# A Minibinder Interface on Thymidylate Kinase

The surface covered by the binder on thymidylate kinase from Enterobacteriaceae comprised an exposed β-strand, the loop following it and several neighbouring helices, and it mixed hydrophobic side chains with charged ones. The 69-residue minibinder met it with its first helix, its fourth strand and its loops.

Target sequence: MRSKYIVIEGLEGAGKTTARNVVVETLQQLGIRDMVFTREPGGTQLAEKLRSLVLDIKSVGDEIICDKAEVLMFYAARVQLVETVIRPALANGAWVIGDRHDLSTQAYQGGGRGIDRHMLATLRDAVLGDFRPDLTLYLDVTPEVGLKRARARGELDRIEQESFDFFNRTRARYLELAAQDPGIRTIDATQPLDAVMHSIRTVVSEWVKEQGA

Starting binder sequence: ELNREIVDKGIDIAIDIIYKEGVFNDNFSDVSFEVNGYSFTLSRLSDDTFLVRIKSPDGEKERRLRFYR

In silico complex, binder last:
Amino acid sequence: MRSKYIVIEGLEGAGKTTARNVVVETLQQLGIRDMVFTREPGGTQLAEKLRSLVLDIKSVGDEIICDKAEVLMFYAARVQLVETVIRPALANGAWVIGDRHDLSTQAYQGGGRGIDRHMLATLRDAVLGDFRPDLTLYLDVTPEVGLKRARARGELDRIEQESFDFFNRTRARYLELAAQDPGIRTIDATQPLDAVMHSIRTVVSEWVKEQGA
Amino acid sequence: ELNREIVDKGIDIAIDIIYKEGVFNDNFSDVSFEVNGYSFTLSRLSDDTFLVRIKSPDGEKERRLRFYR
């Protein structure tokens, strides 16, 4: 079985860090030990600078970053990470565990910002071609729960300061896309922690078996 | 036995610090911080691997994190 690209998605406060750790533990128990972590935007020198520009409130002073520039910066960071980190790591036999990928842009910019879906699909296809994660775990939580958890952790970035309506549209788009793509597995993140962890272990274990059987 | 929510929160903080100060900076010095009484110490093991050492009154744990560069 070749190494795989697994991505964890969800609103802020959905429990992506816990999910990542459960995925890692599950893979290790299945004999998979060589894993590389990524985050988006980020994961290269260029991509981390783009992360600061797009997410930090004071990155460009009082200048407002327009929606299309935001999208383009996300895709610039994404292609740099994919071509210089993700593809090479996979080719070298390492599994890649990603904190967000293209589904985040489809949900946040497509759903939350209301950016034209044809534009986003065109950018995705131009930038990524047919490159896709092998598995995406979508952690579903309401914005009320997610934002409460995120605010308790500290300062919010530029996107985390958006309205509940923004995050409701983002969640709606996540759910719509997950319903259309069998490679996206939805996890009910409103369950108690032990149940969420069990769901993740089950989905990942069964998926790995399907890949190698 | 370590509290999983505290450990996971500290790992998330550790990953952010490592990306901001460590992965692309060969001069990374060890960093320590606390979350709810748990001590987290970050050190570089190699060009692409970092160690997070976690200590509390209830025990200790280590996590190795690899960041391809």

All structures and effects on binding described here were computed, and none was measured. Each step introduced one or two mutations into the current lead, the best design up to that point.

## The fourth strand and its tail

When the binder took on R66->Y/Y68->K, its engagement with the target was predicted to be impaired. Binder Y66 kept the backbone hydrogen bond to target F37, but exchanged a salt bridge with D34 and packing against V36 for contact with M35. Binder Y68 had rested on target V36, V85, P88 and A89, of which lysine reached only V85. Either loss could have been responsible, and the starting design remained the current lead.

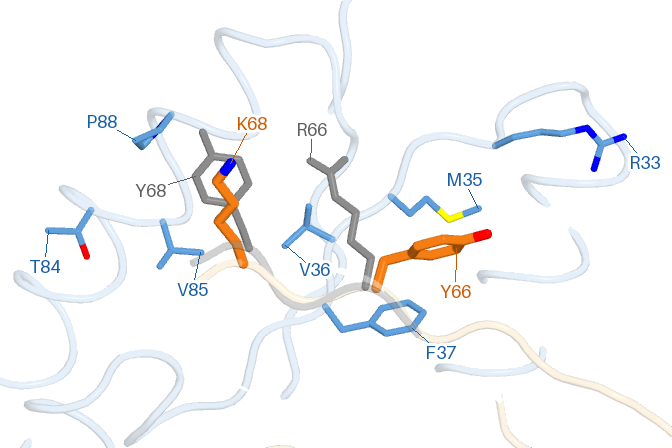
R66->Y/Y68->K near target M35, V36, F37, V85 and P88, with old side chains in gray, new ones in orange and target residues in blue. In every panel, a dashed line is a polar contact in that particular model; the text counts only contacts that most of the models share.

The predicted effect of R63->M was stronger binding. Binder R63 had formed a hydrogen bond with target N21 and a salt bridge with E25, whereas methionine only grazed N21, and binder K61 took over the pairing with E25. These contacts did not readily explain the gain. M63 was carried forward.

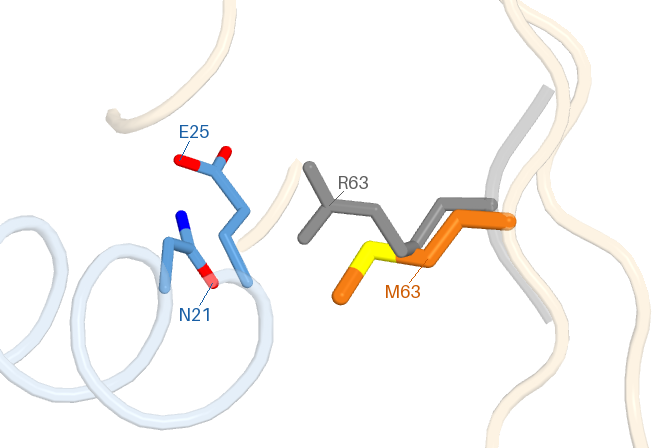
R63->M beside target N21 and E25.

## The first helix and its neighbours

The D12->N variant was expected to bind less avidly than the current lead. On the binder's first helix, asparagine still lay against target T17 but lacked the hydrogen bond that aspartate had made to it. Since the two side chains are nearly identical in size, the loss of that bond or of the negative charge was the probable cause. D12 was retained.

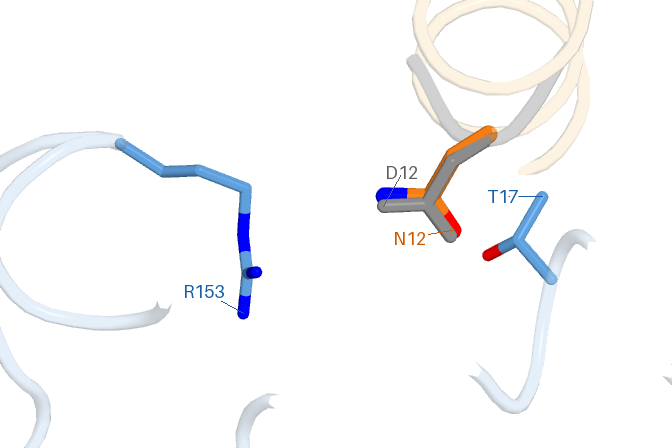
D12->N with target T17 and R153.

Relative to the current lead, I18->L/L65->F strengthened the modelled association. Binder position 18, in the helix, had no persistent target contact with either side chain, while position 65, in the fourth strand, lay against target F37 before and after. A larger aromatic face may have suited F37 better, although neither mutation was tested alone. Both entered the current lead.

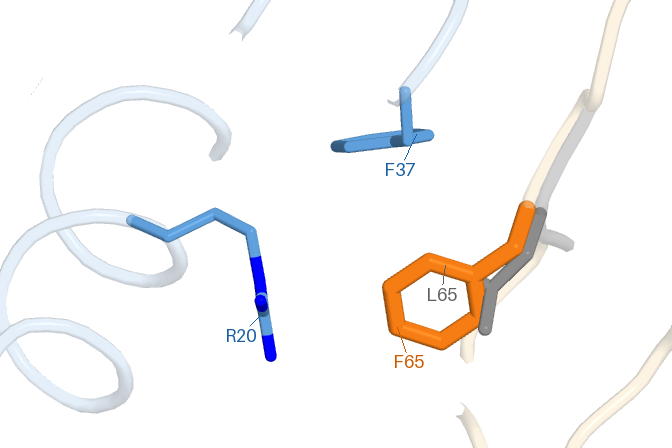
L65->F beside target R20 and F37.

The K20->D/F24->L variant showed much poorer predicted binding and was discarded. Binder K20 had made no lasting contact, and aspartate at this helical position gained a salt bridge with target R39 but also sat near the negatively charged E48. In the binder's adjoining loop, L24 kept the contacts with target T44 and Q45 and added E48, while binder Y19 gained contacts with target T38 and the R39 backbone. Charge repulsion, loss of the aromatic ring or both may have outweighed these additions.

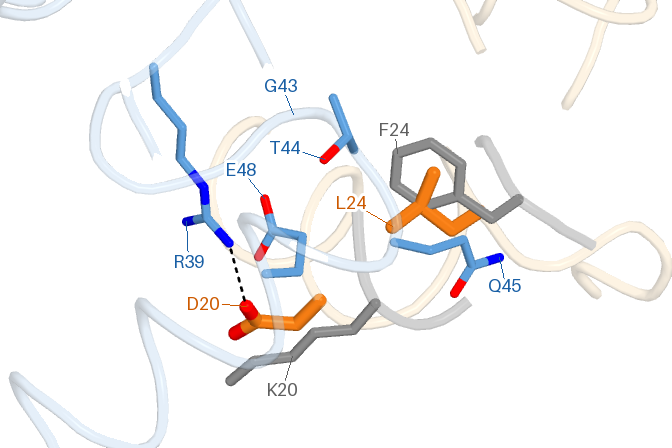
K20->D/F24->L with target R39, T44, Q45 and E48.

With K9->Y/T41->V, the binder's engagement was predicted to stay about the same. Unlike the lysine it replaced, binder Y9 reached from the helix to target R153, lying against it and hydrogen bonding to its backbone. Position 41, in the binder's second strand, made no stable contact in either form. The added contacts brought no evident net benefit, and neither mutation was kept.

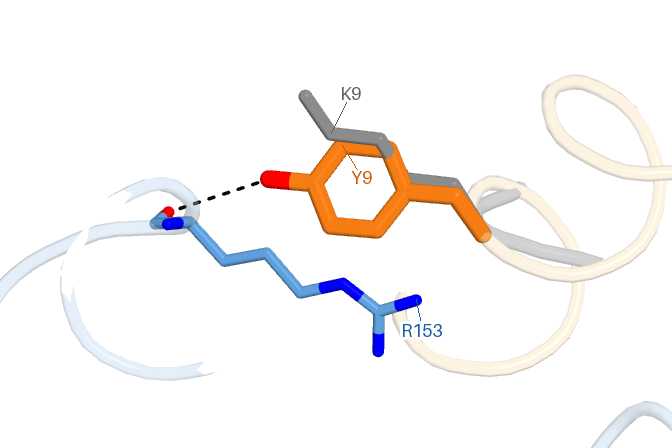
K9->Y beside target R153.

The expected effect of D12->L/Y19->W was far weaker binding. Binder L12 gave up the hydrogen bond and packing with target T17 and leaned on R153 instead. Further along the helix, W19 covered target R39, G43 and E48 as tyrosine had, but lost the hydrogen bond to the F37 backbone. The missing polar interactions or the bulk of tryptophan might have accounted for the decline, and the current lead stood.

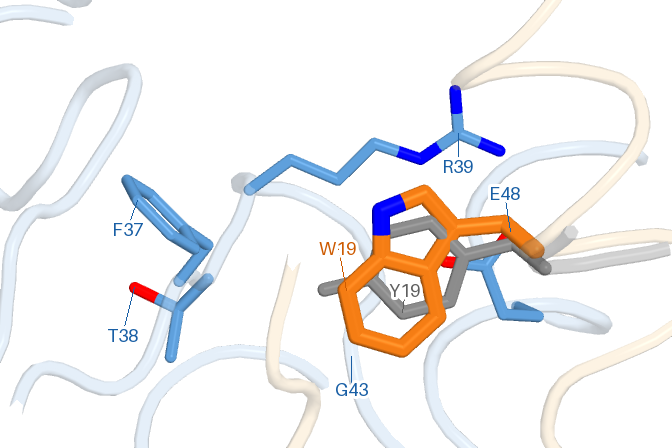
Y19->W among target F37, R39, G43 and E48.

The F24->S/R64->K variant was predicted to bind far less avidly than the current lead and was set aside. Binder F24 had lain across target T44 and Q45, whereas serine offered only a backbone hydrogen bond to Q45. Binder position 64, in the fourth strand, merely brushed target F37 with either side chain, so the lost ring seemed the likelier cause. New contacts from binder Y19 to target T38 and R39 did not compensate.

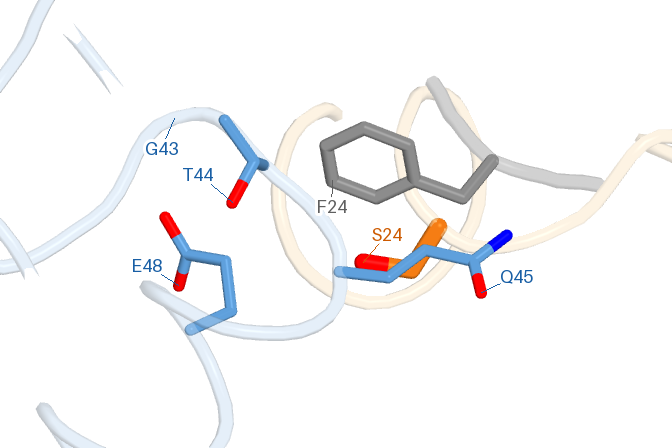
F24->S with target G43, T44, Q45 and E48.

Relative to the current lead, D8->N/I11->Y left the computed association essentially unaltered. In the binder's helix, N8 preserved the hydrogen bonds to target T18 and N21, as an amide can, though it no longer packed against T18. Tyrosine shifted the contact of binder position 11 from target T17 to N21. Elsewhere, binder R4 paired with target D194, and binder M63 reached target V24 and F37. The changes were either individually neutral or offset one another, and they were not adopted.

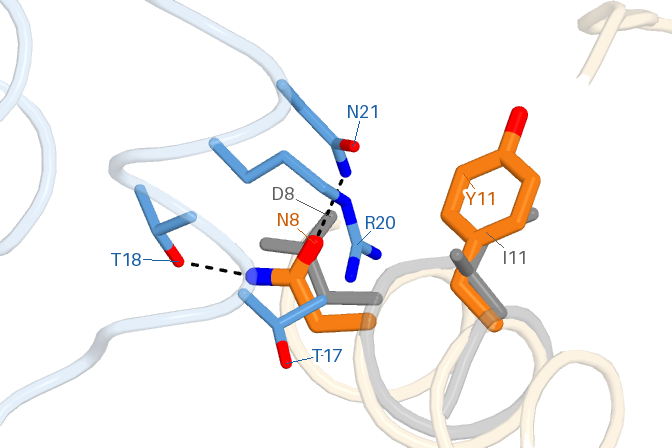
D8->N/I11->Y with target T17, T18, R20 and N21.

The Y19->I/F24->I variant showed poorer modelled binding. Binder I19 still touched target R39 and E48, but lost G43 and the hydrogen bond to the F37 backbone. Binder I24 retained target T44 and Q45, adding E48 and a backbone hydrogen bond to Q45. Branched aliphatic side chains apparently fitted this region less well than flat rings at one or both positions, and both aromatic residues stayed.

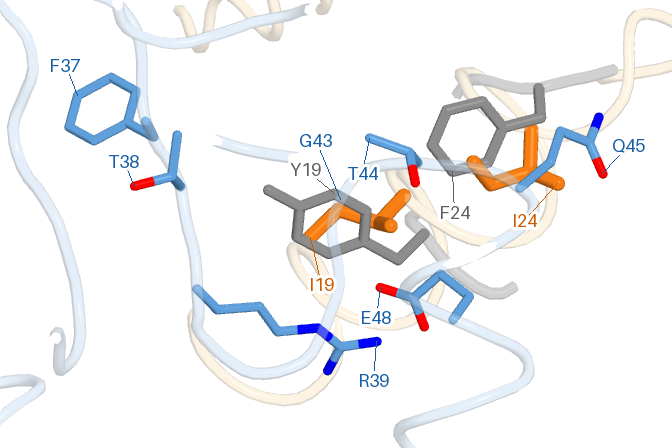
Y19->I/F24->I against target F37, R39, G43, T44, Q45 and E48.

## The charged margins

Once the binder took on K9->R/K61->L, its engagement was predicted to be enhanced. Binder R9 settled against target R153, which lysine had not engaged, while L61 in the fourth strand gave up the salt bridge with target E25 and made no other lasting contact. Binder E5 gained packing and a salt bridge with target R149, binder D8 traded packing on target T18 for a hydrogen bond to its backbone, and binder R4 left target M197. Arginines can stack despite their like charges, and the helix may have become better seated, but neither mutation could be credited alone. Both were carried forward.

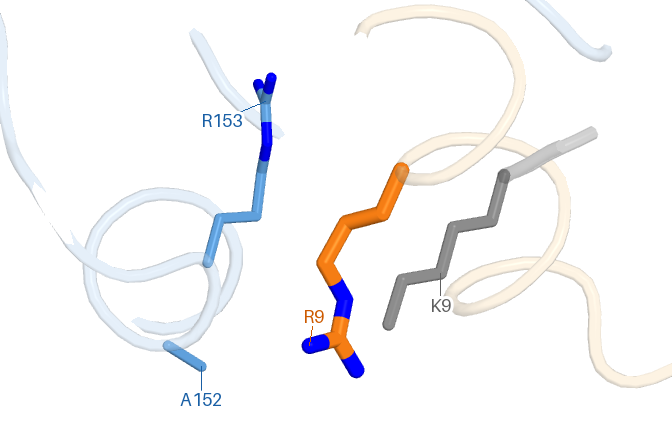
K9->R beside target A152 and R153.

The computed effect of R66->W/Y68->R was weaker binding. Binder W66 kept only the backbone hydrogen bond with target F37, losing D34 and V36. Binder R68 took up the salt bridge with target D34 and still touched V36, but abandoned V85, P88, A89 and the hydrogen bond that tyrosine had by then formed with N92. Relocating the salt bridge seemingly could not make up for uncovering this hydrophobic patch, and the pair was rejected.

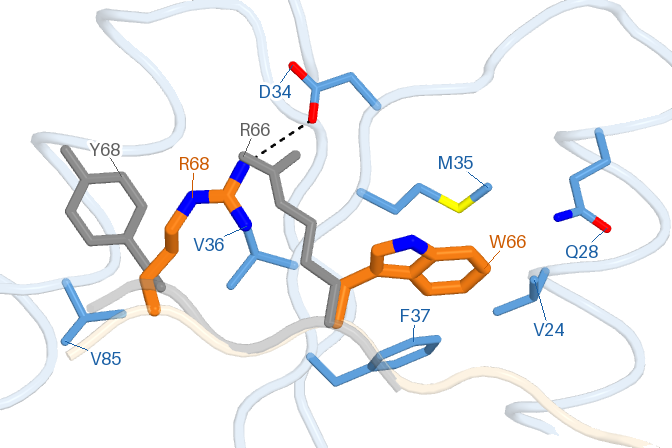
R66->W/Y68->R with target D34, V36, F37 and V85.

## The helix face over target R39

The D16->S/Y19->L variant was expected to bind far less avidly than the current lead and was dropped. Binder D16 had formed a salt bridge with target R39, which the short, neutral serine scarcely reached. Binder L19 kept target R39 and E48 but lost G43. Disturbing charge pairing and packing around the same arginine may have explained the size of the decline.

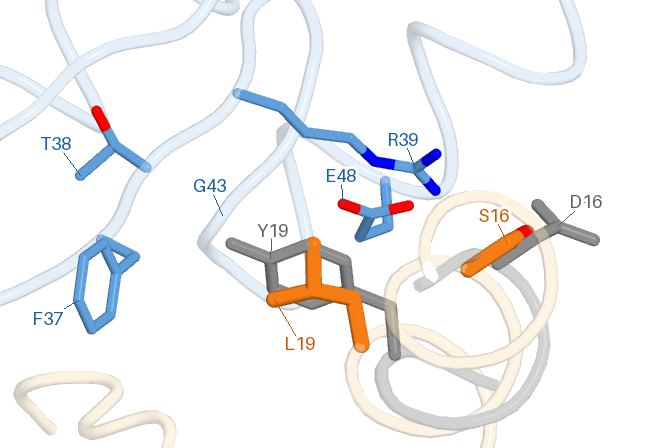
D16->S/Y19->L near target R39, G43 and E48.

Relative to the current lead, I11->L/D16->N weakened the predicted association. Binder L11 lay against target T17 as isoleucine had, while binder N16 replaced the salt bridge to target R39 with a hydrogen bond. This suggested that position 16 needed charge as well as polarity, although a cost from L11 could not be excluded. Neither mutation was kept.

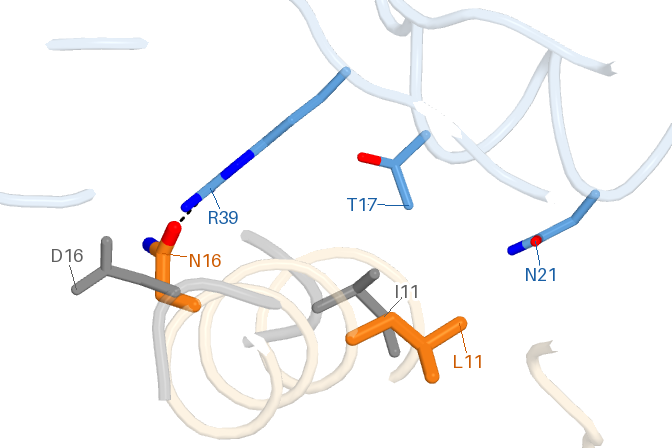
I11->L/D16->N with target T17, N21 and R39.

The Y19->A variant showed poorer computed binding. In the current lead, binder Y19 spanned target R39, G43 and E48, whereas alanine reached only E48. The earlier hydrogen bond to target F37 was already absent from this lead, so the loss probably reflected the surface covered by the ring. Y19 was retained.

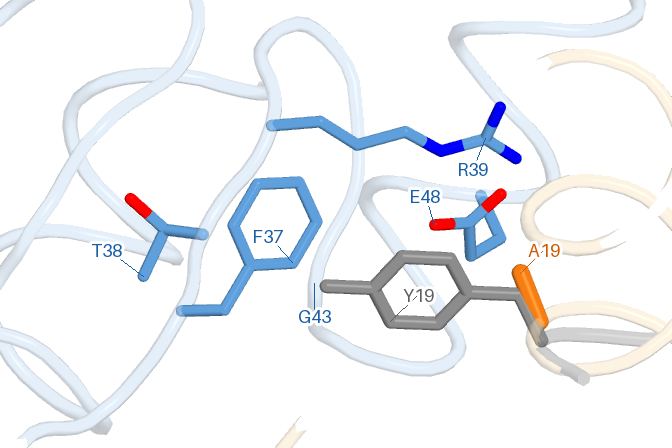
Y19->A with target F37, R39, G43 and E48.

## The interface as a whole

The best design combined R63->M, I18->L/L65->F and K9->R/K61->L. It was predicted to bind far better than the starting design, and its interface was modelled with confidence.

Final binder sequence: ELNREIVDRGIDIAIDILYKEGVFNDNFSDVSFEVNGYSFTLSRLSDDTFLVRIKSPDGELEMRFRFYR

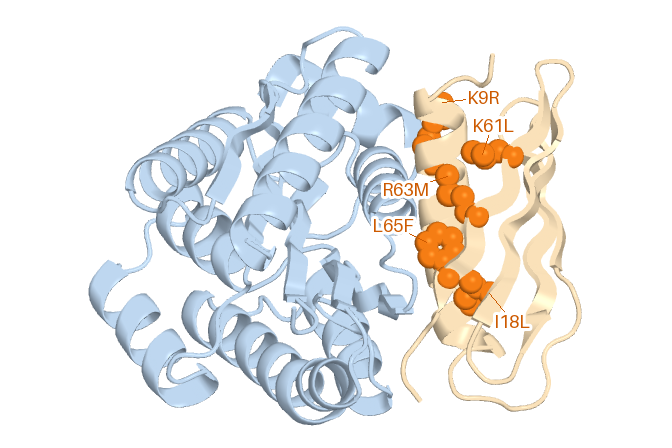
The final complex, with the target in pale blue, the binder in pale orange and side chains that differ from the start as orange spheres.

Along the binder's helix, the predictions favored acidic side chains facing target arginines: D16 paired with R39 and, in the final model, D12 with R153 and E5 with R149. Every variant that neutralized binder position 12 or 16 fared worse, whereas an amide at position 8 was tolerated alongside Y11. They also favored the binder's aromatic Y19 over target R39, G43 and E48, and its F24 over target T44 and Q45.

Along the fourth strand and tail, the preferred binder residues were methionine at 63, arginine at 66 facing target D34, and tyrosine at 68 covering target V36, V85, P88 and A89. Binder F65 against target F37 and binder R9 against target R153 were favored too, each as part of a pair. The changes to avoid, mostly judged from paired mutations, were small or aliphatic residues at binder positions 19 and 24, tryptophan at 19, an acid at 20 near target E48, and exchanging the basic and aromatic roles of 66 and 68.